Substitutions in an antibody Fv modelled against a muconolactone isomerase domain-containing protein

The target was a muconolactone isomerase domain-containing protein from Mycobacteriales, possibly just one of its domains.

Target sequence: MSTLTFLVNHIVERPAELDDHEWDNIVAREREIAAERIRRGMIAGLWRVPGRAANWGLWRVCSAEELHELLTSLPLARWSTFDVHLLARHPLMDPEDT

Starting Fv, with VH and VL each numbered sequentially: VH: DVQLQESGPSLVKPSQTLSLTCSVTGDSVSLGLYSWIRKFPGNRLEYMGYVNYEGNAYYNPSLKSRISITRDTSKNQYYLDLNSVTTEDTATYYCANGNGAYWGQGTLVTVSA VL: DIVLTQSPATLSVTPGNSVSLSCRASQSVNGELHWYQQKSHESPRLLIKAVSERLSGIPSRFSGSGSGTDFTLSINSVETEDFGMYFCQQNSSHPITFGGGTKLEIK

A model of the two together, with the target as the first chain:
């Protein structure tokens, strides 16, 4: 099944009720999951937004439903806002001779 | 896969600083929490502290201002400094990742005059 | 500090029999209770995280259960490679603490 490409803006707002240790544990779990998704090719790029607790991720997954499950299952999901953009392949990025 | 390895002196004199290095391969120290744990004679384990994904550290209050945990992401290493050691600091020192899935082999450090 | 009390301190068992190791916390650990095995001359090995989640590669004869302050590691049909020390650990509250351990030895 071919993949779709999504550009996802992920913004995290740390809740006031969690202490540093609780927060560190949740962030560590999130990073472990994200690293595995990078290794599996589901996340093709990940960039920090300078000055914010936010990143842009380039996701390659099979469906919007799959992306929804992947994002909402993240440890930080309940303190996150996701802004999702489906992208189409641009013909100018095709190899000259495929 | 992920491997951690402790290095440093096996013998330290009282009042000196105990300094250990943990070298990490197969993962980046910038991706999670990386810890130091020690095991005293008699099988008692003490969690000493960790350095987090931003280079900030948490320390066990029992070690107060004697402990420092730092990292060097370019070398993929993190470090333990324990100041003003006494014979009570004799233990096997382990480095481990924050979820406890990967541990170094441990290094015995004896504090003796 | 959360004190974790493990019992018994030593448990002698004939291979093939089943055992249960107890860990009792001085206050609720909110499901942040983990079990480690340590054999002679080896580093600790995480067996069970979050009360009951067995790590990949850990034999199915190991299982964890419990809630609140009372937790159990069960080993169904003990094998010779299972002998060694077992520690519980809580990660719910600072400082992170370990139990005193249970030594599993051959009868």

The structures and binding effects described here, however plausible, are all computed predictions and were not measured.

The first trial made the substitution L33Y in CDR-H1 of VH. Against the starting sequence, which served as the working design, the variant lost on predicted affinity. Tyrosine replaced an aliphatic side chain with a larger aromatic one bearing a hydroxyl. Neither Fv could be placed on the target with confidence, so no particular contact could be blamed. Leu33 stayed.

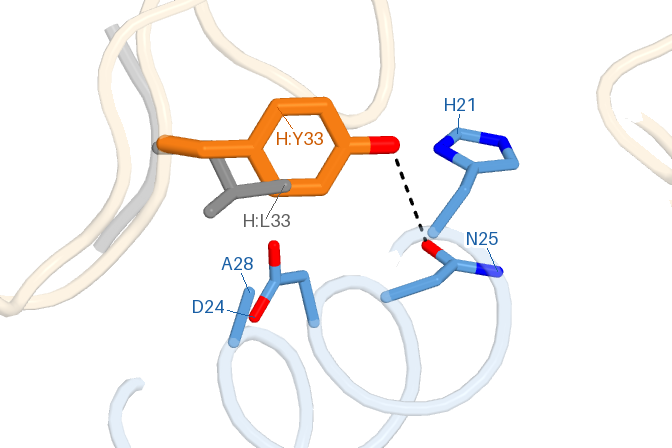
VH L33Y is shown with target His21, Asp24, Asn25 and Ala28, with the old side chain in gray, the new one in orange and the target's residues in blue. Throughout, dashed lines are the polar contacts of just the one model drawn; only those that persist from model to model count as bonds in the text.

The second trial tested VL N91T, in CDR-L3, against the working design. Its predicted binding was judged about equivalent. Threonine is polar like asparagine, but shorter and branched close to the backbone. The binding position remained uncertain with either residue, leaving no contacts to compare, and Asn91 was retained.

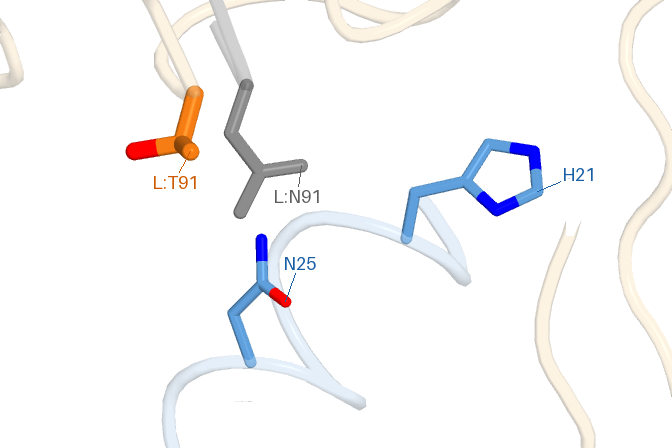
VL N91T is shown with target His21 and Asn25.

The third trial, VL I96F, also in CDR-L3, weakened the modelled interaction with the target. The position stayed hydrophobic, but a branched side chain gave way to a broad, rigid ring. With no reliable model of either complex, the cause of the loss was unclear. The working design kept Ile96.

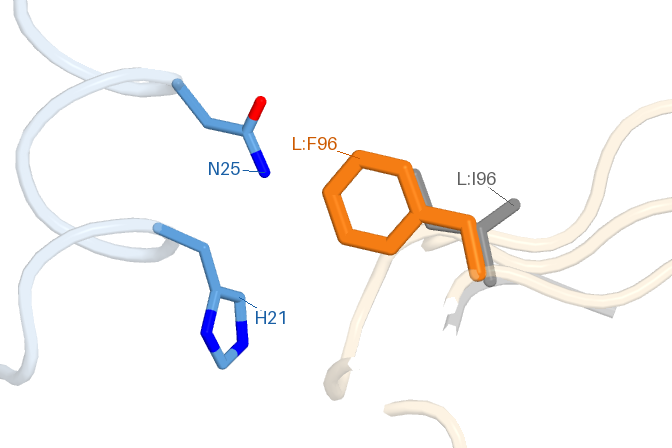
VL I96F is shown with target His21 and Asn25.

The fourth trial introduced VH Y50S in CDR-H2. Going by the prediction, this variant may well bind the target less tightly than the working design. Serine preserved a hydroxyl but gave up the aromatic ring and most of tyrosine's reach. The placement of the Fv was again too uncertain to show what that meant at the interface, and Tyr50 remained.

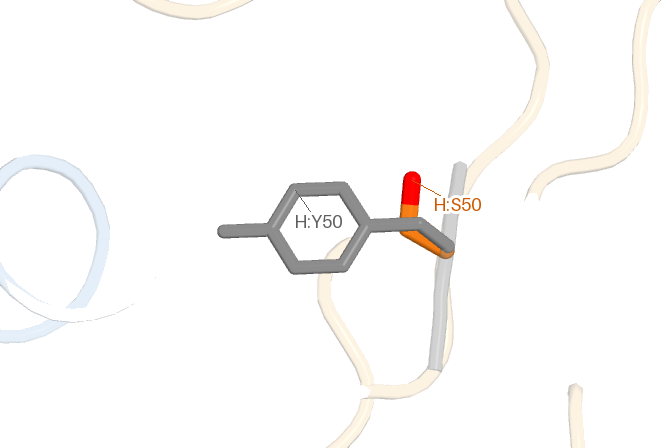
VH Y50S is shown with the old binder laid onto the new pose and no target residue near enough to be drawn.

Bearing the fifth trial's substitution, VH G32F in CDR-H1, the Fv was predicted to bind the target far more strongly. It now settled into a credible binding position, with VH Phe32 lying against Arg31 and Glu32 on a helical stretch of the target. Although both residues are charged, their side chains contain methylene groups on which an aromatic ring can rest. Glycine has no side chain to offer such a surface, so the ring probably supplied an anchor that the loop had lacked. G32F became part of the working design.

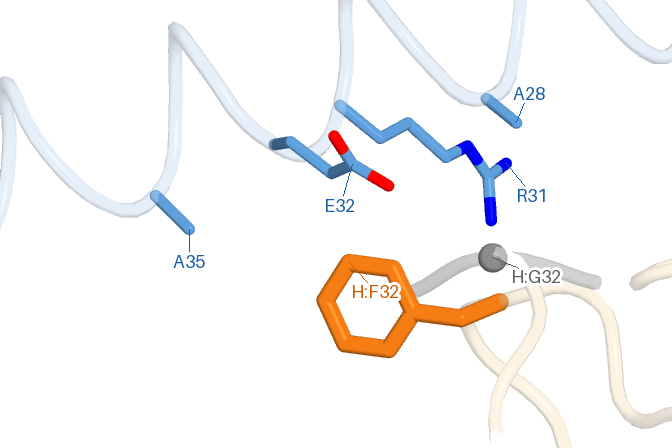
VH G32F is shown with target Ala28, Arg31, Glu32 and Ala35.

With VL H94L, the CDR-L3 substitution of the sixth trial, the Fv ranked above the working design in predicted binding. Both the old histidine and the new leucine pressed against target His21, so the residue's partner did not change. The new contacts arose nearby, where VL Asn91 gained backbone hydrogen bonds to target His21 and Asn25. Leucine may have made a better nonpolar fit against the His21 ring and let the loop settle where those bonds could form. A substitution can thus matter through its neighbours as well as through its own contacts. H94L was carried forward alongside G32F.

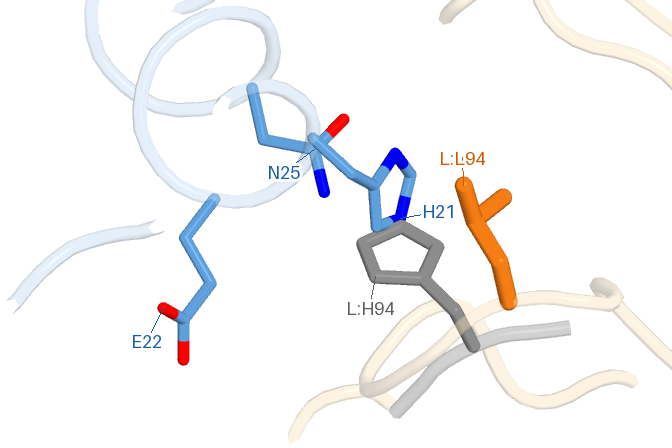
VL H94L is shown with target His21, Glu22 and Asn25.

The seventh trial placed Y58R in CDR-H2 of VH. Against the working design, this variant won on predicted affinity by a wide margin. VH Tyr58 had rested on target Asp20 and hydrogen-bonded to it. Arg58 gave up that hydrogen bond, but stayed against Asp20 and formed a salt bridge with target Asp24. These two aspartates lie about one helical turn apart, making an acidic patch well suited to a long, positively charged side chain. The charge pairing probably more than repaid the lost bond, and Y58R joined the working design.

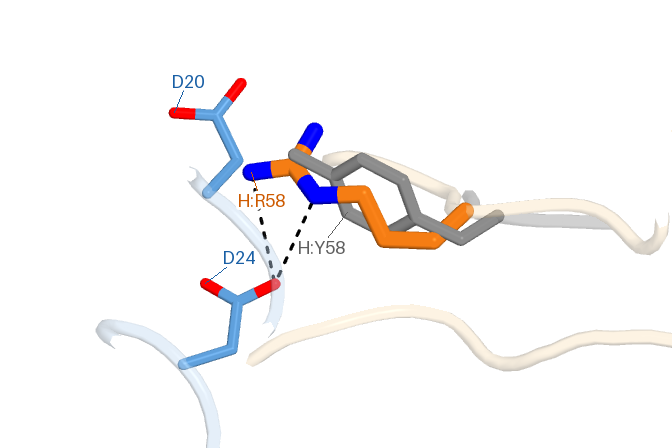
VH Y58R is shown with target Asp20 and Asp24.

The eighth trial examined the adjacent CDR-H2 position with VH A57P. Its computed binding was judged about the same as that of the working design. Neither alanine nor proline made lasting contact with the target. Proline restricts the backbone, but any stiffening here brought no evident benefit or penalty, so Ala57 was kept.

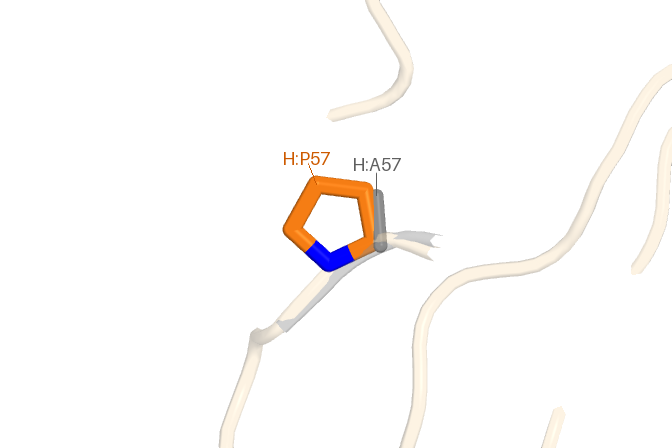
VH A57P is shown with no target residue close enough to be drawn.

The ninth trial returned to CDR-H1 with VH F32D, which weakened the predicted interaction with the target. Where VH Phe32 had covered target Arg31 and Glu32, aspartate held no stable contact. The backbone hydrogen bond between VH Leu31 and target Arg31 also disappeared, and VL Lys49 came close to target Arg29, bringing two positive charges together. An acid might have been expected to pair with Arg31, but no such salt bridge persisted. Loss of the ring's surface, perhaps compounded by repulsion from target Glu32, was the likely cause. Phe32 stayed.

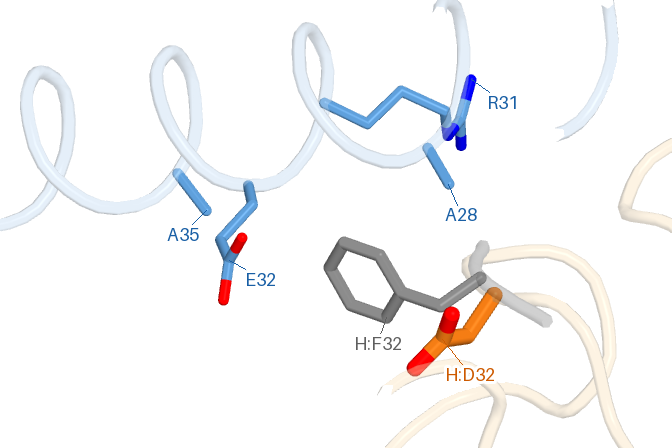
VH F32D is shown with target Ala28, Arg31, Glu32 and Ala35.

The tenth trial made VH Y34W in CDR-H1. According to the model, this variant may well bind about as tightly as the working design. Neither tyrosine nor the larger tryptophan consistently touched the target. Extra aromatic surface apparently added nothing where it had no partner to lie against, and Tyr34 was left in place.

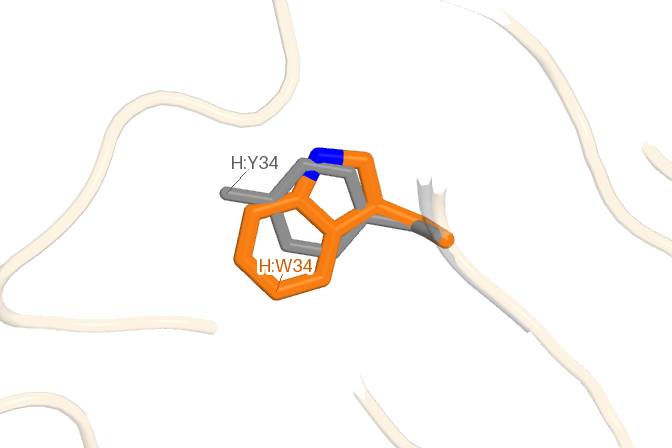
VH Y34W is shown with no target residue within drawing range.

Carrying VH N52Y, the CDR-H2 substitution of the eleventh trial, the Fv was expected to bind the target much less strongly. VH Asn52 had sat against target Asp24 and hydrogen-bonded to it. Tyrosine spread over target Asp24, Val27 and Ala28 but lost that bond, while VH Leu33 and Tyr53 both lost their packing against Asp24. There were gains too, as VH Phe32 reached target Ala35 and VH Glu54 formed a salt bridge with target Arg48. The pattern suggested that the bulky ring shifted the Fv and disturbed a close fit around Asp24, for which new contacts elsewhere could not compensate. Asn52 was retained.

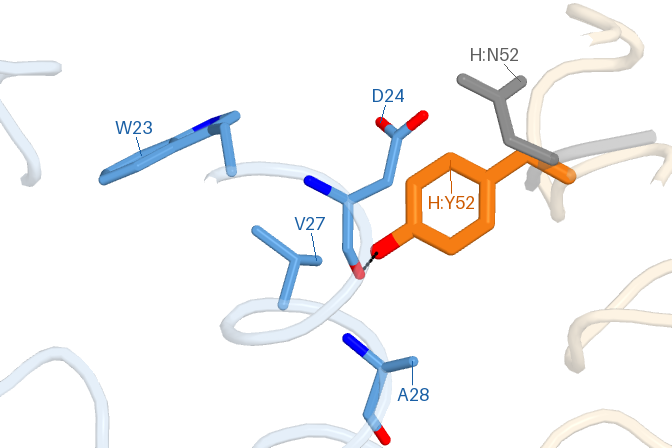
VH N52Y is shown with target Trp23, Asp24, Val27 and Ala28.

With VH F32E in the twelfth trial, the Fv ranked far below the working design in predicted binding. Glutamate kept neither of the phenylalanine's contacts with target Arg31 and Glu32, and VH Asn99 in CDR-H3 no longer packed against target Glu32. Being one methylene longer than aspartate did not help the acid find a partner. Glycine and both acids had now fared worse than phenylalanine here, consistent with a need for a broad, uncharged surface. Phe32 remained in the working design.

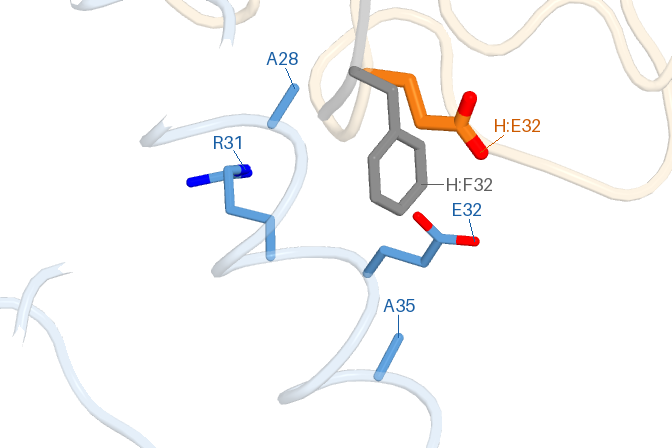
VH F32E is shown with target Ala28, Arg31, Glu32 and Ala35.

The thirteenth trial made VL S93Q in CDR-L3, and the variant roughly tied with the working design on predicted affinity. Serine only grazed target His21, and the longer glutamine did no more. This position seemed to lie at the rim of the interface, where one polar residue served about as well as the other. Ser93 was kept.

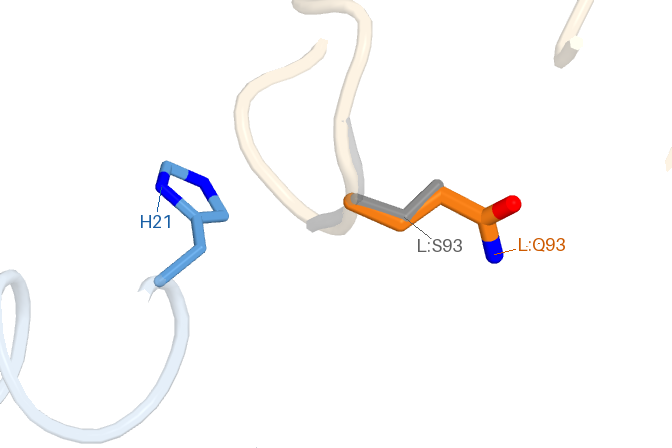
VL S93Q is shown with target His21.

The fourteenth trial compared VH L31V, in CDR-H1, with the working design. Its modelled binding was judged essentially equivalent. Valine preserved the backbone hydrogen bond that leucine had made to target Arg31 and added some packing against the same residue. The bond ran through the main chain, which probably explained why a smaller side chain was tolerated. The added contact brought no clear gain, and Leu31 stayed.

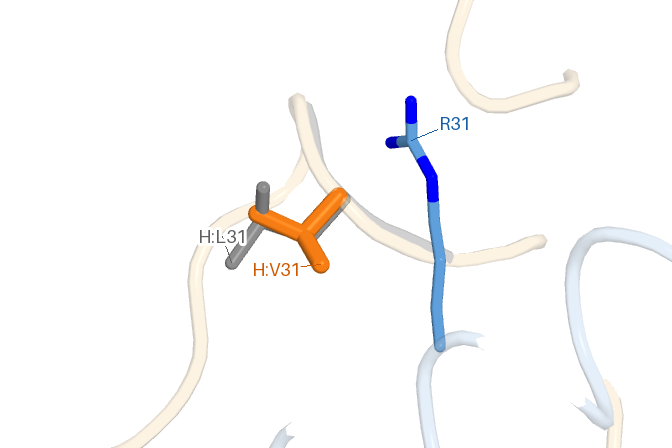
VH L31V is shown with target Arg31.

The fifteenth trial, K49N in the VL framework, left the predicted interaction with the target about unchanged. Neither residue engaged the target persistently. Although VL Lys49 had approached target Arg29 in the F32D variant, removing its charge from the working design made no evident difference, and the lysine was retained.

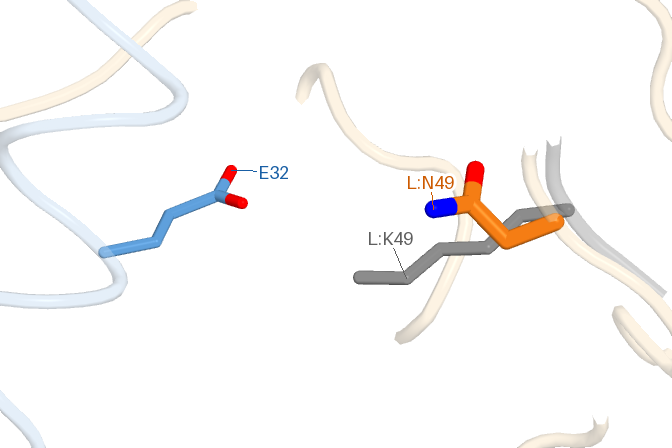
VL K49N is shown with target Glu32.

The best design overall carried VH G32F/Y58R and VL H94L. It was predicted to bind far better than the starting Fv, and its interface was modelled with confidence.

Final Fv: VH: DVQLQESGPSLVKPSQTLSLTCSVTGDSVSLFLYSWIRKFPGNRLEYMGYVNYEGNARYNPSLKSRISITRDTSKNQYYLDLNSVTTEDTATYYCANGNGAYWGQGTLVTVSA VL: DIVLTQSPATLSVTPGNSVSLSCRASQSVNGELHWYQQKSHESPRLLIKAVSERLSGIPSRFSGSGSGTDFTLSINSVETEDFGMYFCQQNSSLPITFGGGTKLEIK

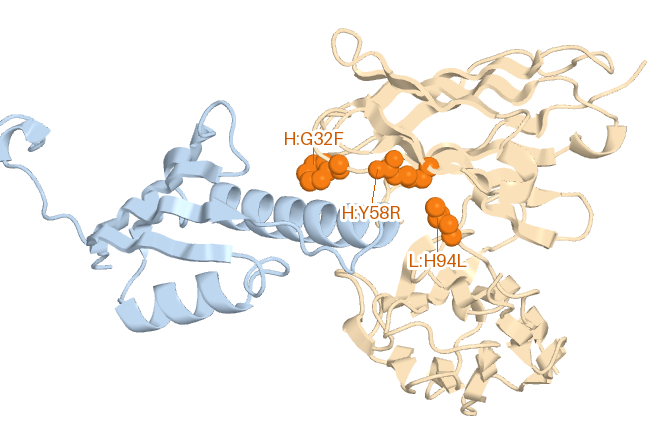
The whole final complex is shown with the target in pale blue, the Fv in pale orange and the side chains that differ from the start as orange spheres.

The predictions favored a binder that covered the target's helical face from Asp20 to Glu32. At the Arg31 and Glu32 end, they favored an aromatic ring at VH position 32 over glycine or either acid. VH Asn99 hydrogen-bonded to target Glu32 there, while VH position 31 bonded to target Arg31 through the backbone and accepted leucine or valine.

Target Asp24 was the hub. The models favored a long cation, arginine, at VH position 58 to pair with it while resting on Asp20, and a compact hydrogen-bonding asparagine at VH position 52, where tyrosine was costly. VH Tyr50 and Tyr53 also hydrogen-bonded to Asp24, with Tyr50 bonding to target His21 as well and Tyr53 lying against Val27 and Arg31. VH Leu33 packed against Asp24 and Ala28. Around target His21, the favored arrangement was aliphatic packing from VL Leu94 and Ile96, with VL Asn91 hydrogen-bonding to His21 and Asn25.

The predictions argued most clearly against an acid at VH position 32 and a bulky ring at VH position 52. They also disfavored VH L33Y, VH Y50S and VL I96F, though these were tried only before the Fv had a reliable binding position. Substitutions with little or no target contact, at VH positions 34 and 57 and VL positions 49 and 93, offered no predicted advantage.